Biochemist: How does a binder grip helices where acidic side chains lie among small nonpolar ones, beside a polar loop? That is the problem on this HPt domain-containing protein from Citrobacter koseri.

The target sequence is MRVAGELAGVITLPATYFHFRYTGASRCVQGEFIGKLKLRLEQRDRDKVGRMAHRINGGARMMNYTPLKETCEALEVACNNEQDWETIEQLVKCVLEDMVRFNKWLAEKS

The starting nanobody is QVQLVESGGGLVQPGRSLRLSCAASGYSLSTSAMAWYRQAPGKQRELVASIVRETRRIYADSVKGRFTISRDNGKNTVYLQMNSLKPEDTAVYYCNVDYSPYWGQGTQVTVSS

Folding the sequences together gives this model.
Amino acid sequence: MRVAGELAGVITLPATYFHFRYTGASRCVQGEFIGKLKLRLEQRDRDKVGRMAHRINGGARMMNYTPLKETCEALEVACNNEQDWETIEQLVKCVLEDMVRFNKWLAEKS
Amino acid sequence: QVQLVESGGGLVQPGRSLRLSCAASGYSLSTSAMAWYRQAPGKQRELVASIVRETRRIYADSVKGRFTISRDNGKNTVYLQMNSLKPEDTAVYYCNVDYSPYWGQGTQVTVSS
């Protein structure tokens, strides 16, 4: 299992300690990000939607949660390629679904 | 030069099945996000299904449970299995790599009694 980069790189902490602290903060931050992602989609601002996908992906990468990493990358790529809003809406929906699953997955690991 | 060739469209009765194929040359599909889009006359192109990378599959709500996207890396081909077809599935279907702005001519699917 690959340990998350910056937090595990220099000082080796037990995975359970890091996971417990991060999962609590991550669920709180992810809830805030859900609201912001929906708002930015509503405003039809591709750049802000893509940047929010990038930020959400940070948490998914930290915890190595592959489904959310993949959907966030897809959403960011679609925004950078200026895809139509029906595509971006569908990808945002998938990101939101995966965020709910990610939060459940984080809770189960604690 | 990358080439994507869509095939497998046709005229079918409601309730029947079709399998669309998207074969690539000059580009490996194994690590790319692959997608099927469709566009009905007078409507905007919509994402139907996607293999995002390795694990995540995405489907439009209107096709969930009926359509299945799959990839055969040995043939460098992506498929869309379309079961229980409905008249509202009538459209030109397009294969797309990495949600790019590049589009081929697509393959026509017509569902009519």
């Amino acid at each position: 299992m690959r340990v998350a980069g910056e937090l595990a790189g220099v000082i080796t902490l037990p995975a359970t300690y890091f996971h417990f602290r991060y999962t609590g903060a991550s669920r709180c931050v992810q809830g805030e990000f859900i609201g912001k992602l929906k708002l930015r989609l509503e405003q039809r601002d591709r750049d802000k939607v893509g940047r929010m996908a990038h930020r959400i992906n940070g948490g998914a990468r930290m915890m190595n949660y592959t489904p959310l990493k993949e959907t966030c990358e897809a959403l960011e790529v679609a925004c950078n390629n200026e895809q139509d809003w029906e595509t971006i809406e569908q990808l945002v929906k998938c990101v939101l679904e995966d965020m709910v699953r990610f939060n459940k997955w984080l809770a189960e690991k604690s | 030069q990358v080439q994507l060739v869509e095939s497998g469209g046709g005229l079918v009765q409601p309730g029947r099945s079709l399998r669309l194929s998207c074969a690539a040359s000059g580009y490996s599909l194994s690590t790319s996000a692959m997608a099927w889009y469709r566009q009905a006359p007078g409507k905007q192109r919509e994402l139907v299904a996607s293999i995002v990378r390795e694990t995540r599959r995405i489907y439009a709500d209107s096709v969930k449970g009926r359509f299945t996207i799959s990839r055969d890396n040995g043939k460098n081909t992506v498929y869309l299995q379309m079961n229980s077809l409905k008249p509202e599935d009538t459209a030109v279907y397009y294969c797309n790599v990495d949600y790019s702005p590049y589009w081929g001519q697509g393959t026509q699917v017509t569902v009519s009694s």

Structural biologist: It has to cover nonpolar surface while giving nearby polar groups partners. All structures and outcomes here are computed, not measured. Numbering runs sequentially along each chain, with no antibody scheme. Changes always name binder residues, and each variant is compared with the incumbent, the best design so far.

Biochemist: Binder D98, in CDR3, makes a backbone hydrogen bond to target N81. What happens to binding with D98E?

Structural biologist: It likely drops sharply, and no reliable pose emerges. The charge is unchanged, so the extra length may be the trouble.

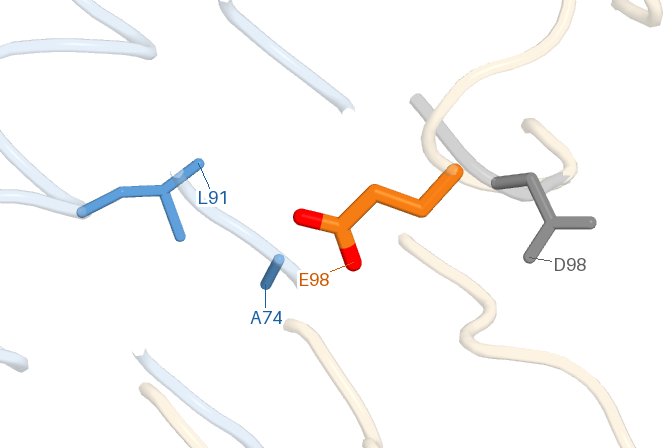
D98E laid onto the earlier pose near target A74 and L91, with the old side chain gray, the new one orange and target residues blue. These views use one predicted model apiece and draw its polar contacts as dashes; the description keeps to bonds found in a majority of the models.

Biochemist: E54R and D98F come together. E54, in CDR2, bonds through its backbone to target E70 despite their like charges, and binder D98 bonds to target N81. Which way does binding move?

Structural biologist: Steeply downward, by prediction, with no trustworthy pose. Removing a repulsion sounds helpful, but its effect cannot be separated from the phenylalanine's.

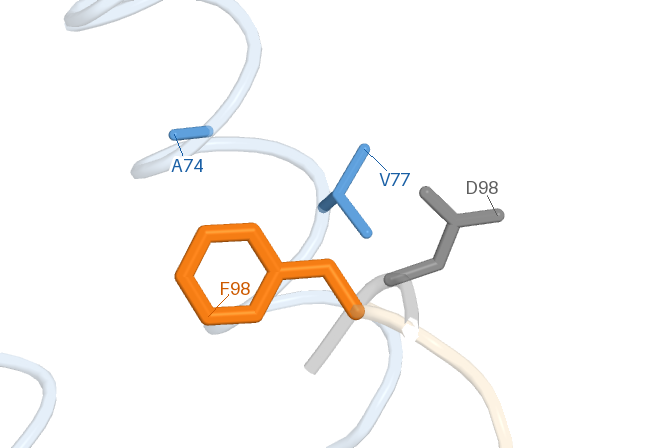
D98F laid onto the earlier pose near target A74 and V77.

Biochemist: In CDR2, T55 hydrogen-bonds to target E70 and I58 rests against target C94. Is T55K with I58Y a gain, a loss or neutral?

Structural biologist: A large predicted loss, with no convincing placement. Both side chains grow, so crowding at either is plausible.

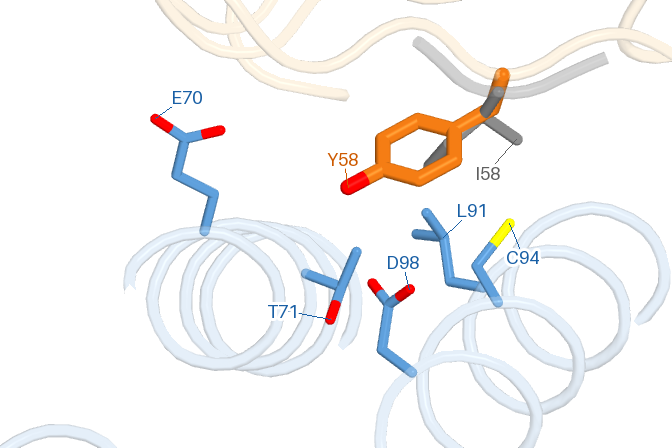
I58Y with target E70, T71, L91, C94 and D98.

Biochemist: S100, in CDR3, makes a backbone hydrogen bond to target Q83. After S100L, how well does the nanobody bind?

Structural biologist: Probably better, and this becomes the incumbent. Leucine lies against target N81, perhaps covering surface that serine cannot reach. Binder E46 also loses a like-charge approach to target E86.

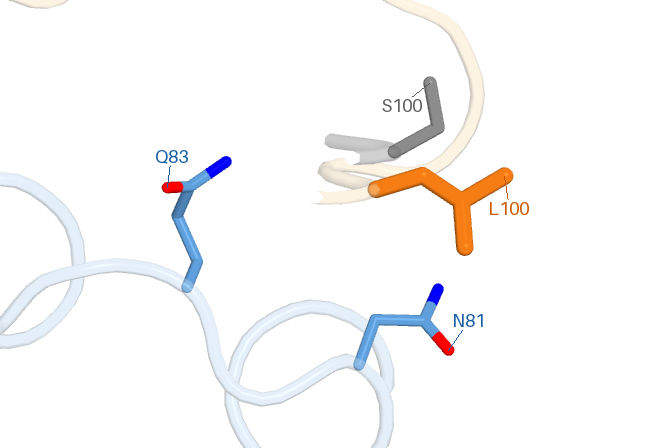
S100L with target N81 and Q83.

Biochemist: A33, in CDR1, has no consistent contact, while V52, in CDR2, sits against target E70 and A74. What do A33I and V52I do together?

Structural biologist: Binding likely goes up, and both are kept. I33 reaches target A74 and V77, while I52 retains valine's partners. Better filling over this nonpolar patch is a reasonable explanation, though neither change is isolated.

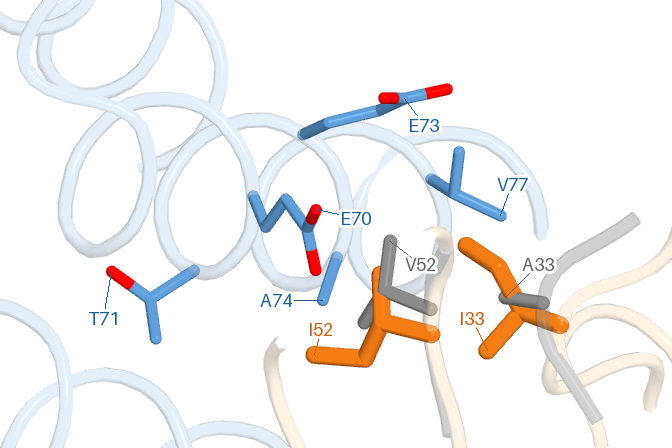
A33I and V52I with target E70, T71, E73, A74 and V77.

Biochemist: R53, in CDR2, leans on target E70 and forms a salt bridge with target E73. Binder D98 has its bond to target N81. Where do R53Q and D98L push binding?

Structural biologist: Far downward in the prediction, leaving no dependable pose. Losing the salt bridge, replacing the aspartate, or both could be responsible.

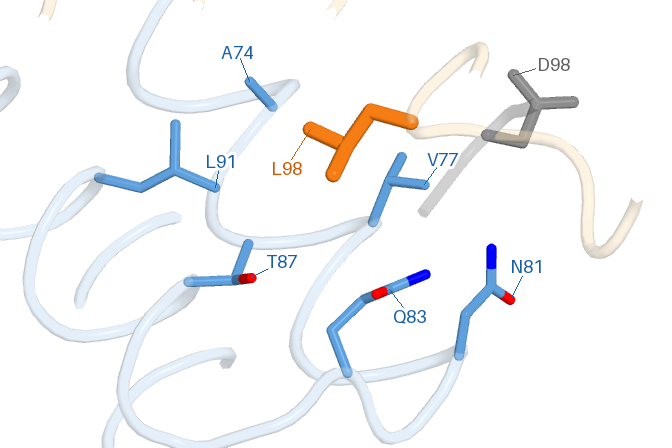
D98L with target A74, V77, N81, Q83, T87 and L91.

Biochemist: R53S alone replaces that same bridging arginine. How would you label it?

Structural biologist: A predicted loss. Serine hydrogen-bonds to target E70, but the bridge to E73 disappears, and binder T55 and R56 lose backbone bonds to E70. Arginine probably both complements the acidic surface and steadies the loop.

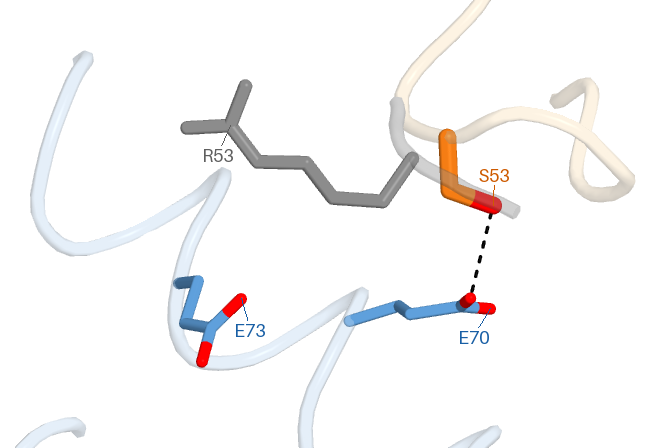
R53S with target E70 and E73.

Biochemist: R56, in CDR2, lies across target P67, E70 and T71, bonds to E70 through its backbone, and bridges to the target's D98, near the like-charged target R101. How well does R56N bind?

Structural biologist: Probably less well. Asparagine keeps its hold on target E70 and bonds to the backbone of P67, but loses T71 and the salt bridge. Reach and positive charge appear to matter.

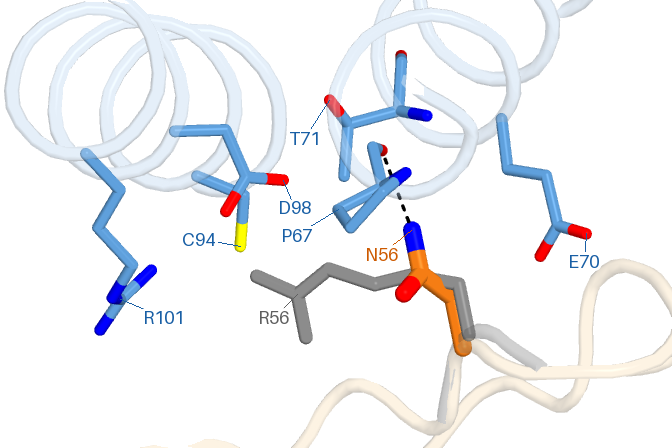
R56N with target P67, E70, T71, C94, D98 and R101.

Biochemist: T55 makes two kinds of hydrogen bond to target E70, and R56 has those same contacts. What happens with T55S plus R56K?

Structural biologist: Binding likely stays put, so the incumbent stands. Serine keeps only the backbone bond, while lysine preserves the bridge to target D98, which may explain the tolerance.

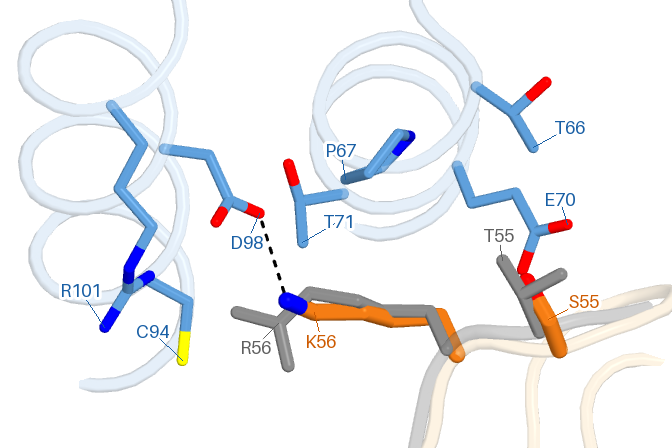
T55S and R56K with target T66, P67, E70, T71, C94, D98 and R101.

Biochemist: Binder D98 bonds to target N81 through its backbone. In which direction does D98A push binding?

Structural biologist: Downward, the prediction says. That bond survives, but framework Y37 no longer nestles against target T87, and binder K64 approaches the like-charged target K93. Aspartate may help shape CDR3, since a smaller replacement also costs something.

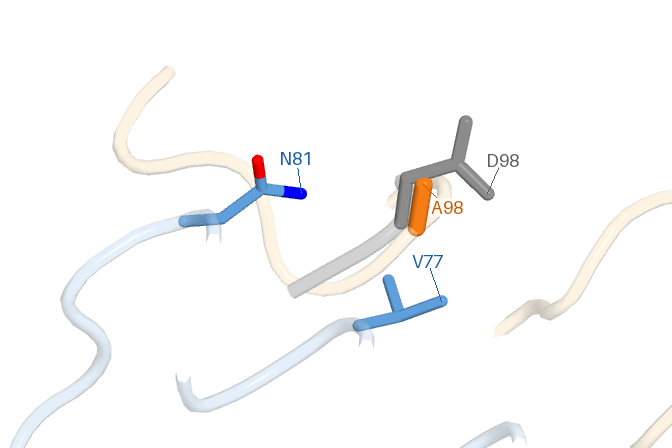
D98A with target V77 and N81.

Biochemist: R56K by itself swaps the arginine that spans target P67, E70, T71 and D98. Gain, loss or neutral?

Structural biologist: Neutral by prediction, and it is not kept. Lysine gives up target P67 but retains the other partners, suggesting that either long, positive side chain serves.

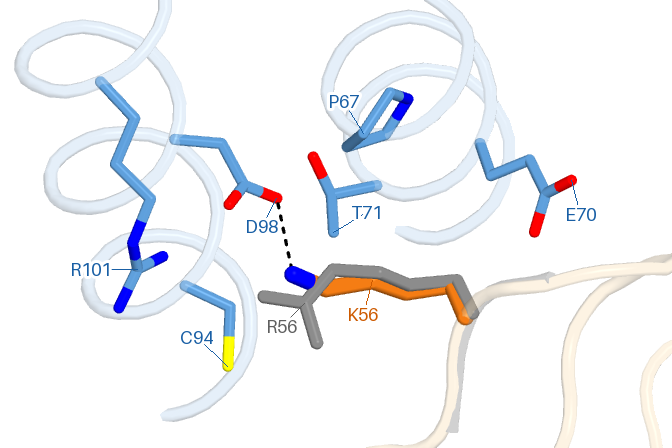
R56K with target P67, E70, T71, C94, D98 and R101.

Biochemist: Y59, in CDR2, only grazes target Q90, and P101, in CDR3, just brushes target N81. After Y59F and P101N, how is binding?

Structural biologist: Probably better, making this the incumbent. F59 remains peripheral, N101 hydrogen-bonds to the backbone of target N81 and E82, and I52 gains target T71. An amide suits exposed loop backbone, whereas proline has no donor, but the pair shares the credit.

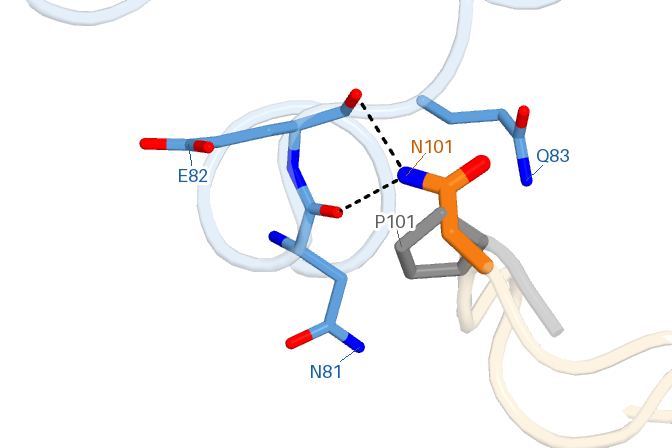
P101N with target N81, E82 and Q83.

Biochemist: Y99, in CDR3, contacts target A74, A78, Q83, T87 and L91, with a backbone bond to Q83. What happens with Y99S?

Structural biologist: Binding likely falls a long way. Serine touches target V77, A78 and Q83 but loses A74, T87 and L91, and binder Y37, L100 and N101 lose contacts too. The ring seems to fill a hollow between helices and support its neighbours.

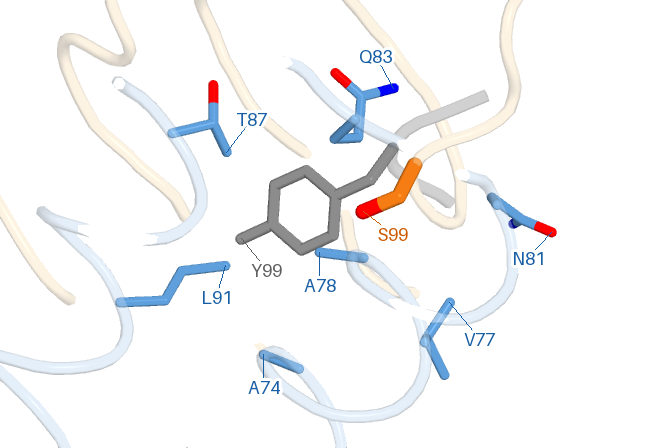
Y99S with target A74, V77, A78, N81, Q83, T87 and L91.

Biochemist: N96, in CDR3, skims target Q83, and binder D98 bonds to target N81. Which way do N96S and D98N take binding?

Structural biologist: Downward, as modelled. S96 has no lasting contact, N98 keeps the backbone bond, and L100 loses a backbone bond to target Q83. Asparagine nearly matches aspartate's shape, so charge may matter, though N96S could contribute.

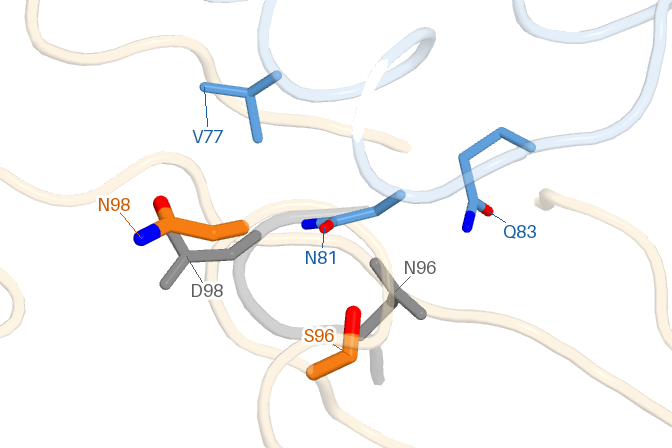
N96S and D98N with target V77, N81 and Q83.

Biochemist: Now N96S comes with L100R. N96 has its faint contact, while L100 rests on target N81 and bonds to target Q83. What is the label?

Structural biologist: Predicted neutral, so the incumbent stays. S96 again has no steady partner, and R100 only brushes target N81 and Q83. The contacts don't explain why this costs nothing evident. It does point toward D98N as the cause of the previous loss.

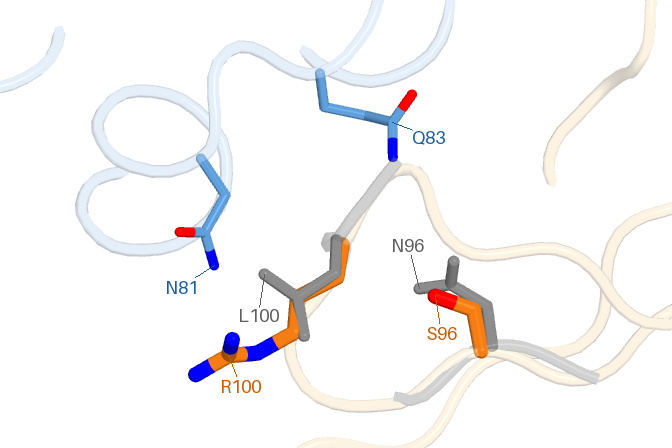
N96S and L100R with target N81 and Q83.

Biochemist: I33 covers target A74 and V77. After I33W, how well does the nanobody bind?

Structural biologist: Probably far less well. Tryptophan adds target E73, but binder R56 loses its contacts with target P67 and E70, while gaining a bridge to target E97. The bulky ring may displace CDR2.

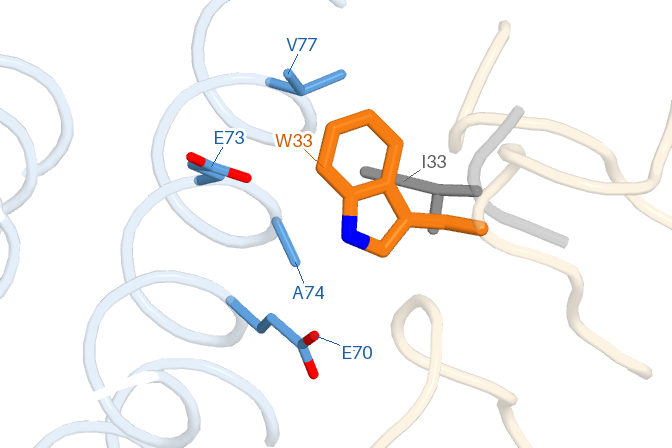
I33W with target E70, E73, A74 and V77.

Biochemist: Which design is best overall?

Structural biologist: The one carrying A33I, V52I, Y59F, S100L and P101N. It has a confident modelled interface and is predicted to bind far better than the start.

Its sequence is QVQLVESGGGLVQPGRSLRLSCAASGYSLSTSIMAWYRQAPGKQRELVASIIRETRRIFADSVKGRFTISRDNGKNTVYLQMNSLKPEDTAVYYCNVDYLNYWGQGTQVTVSS

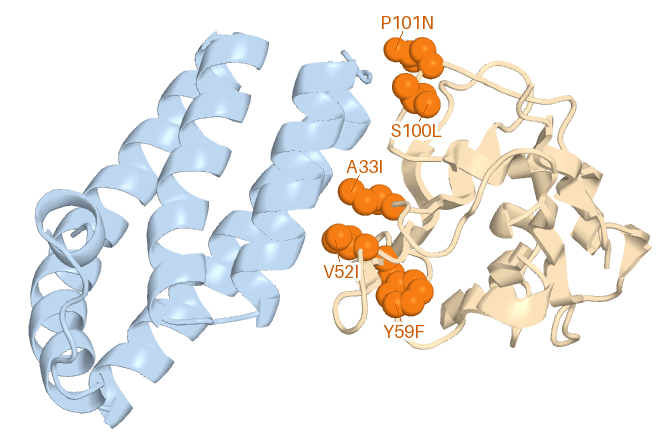
The whole final complex, with the target pale blue, the binder pale orange and side chains that differ from the start as orange spheres.

Biochemist: What does this target want from a binder?

Structural biologist: The predictions favor a large ring at binder 99, reaching target A74, A78 and L91, and medium aliphatic side chains at 33 and 52 around target A74. They favor positive charge facing the acids: arginine at 53 for target E73, and arginine or lysine at 56 for target D98. Binder 55 serves with a small hydroxyl side chain beside target E70.

Along the target's loop, they favor leucine over serine at binder 100, with arginine apparently tolerated, and asparagine at 101, found alongside F59. Binder 98 is best left as aspartate, since every variant replacing it fares worse. They argue against shrinking 99, putting tryptophan at 33, enlarging 55 and 58 together, or trading the positive residues at 53 and 56 for short neutral ones.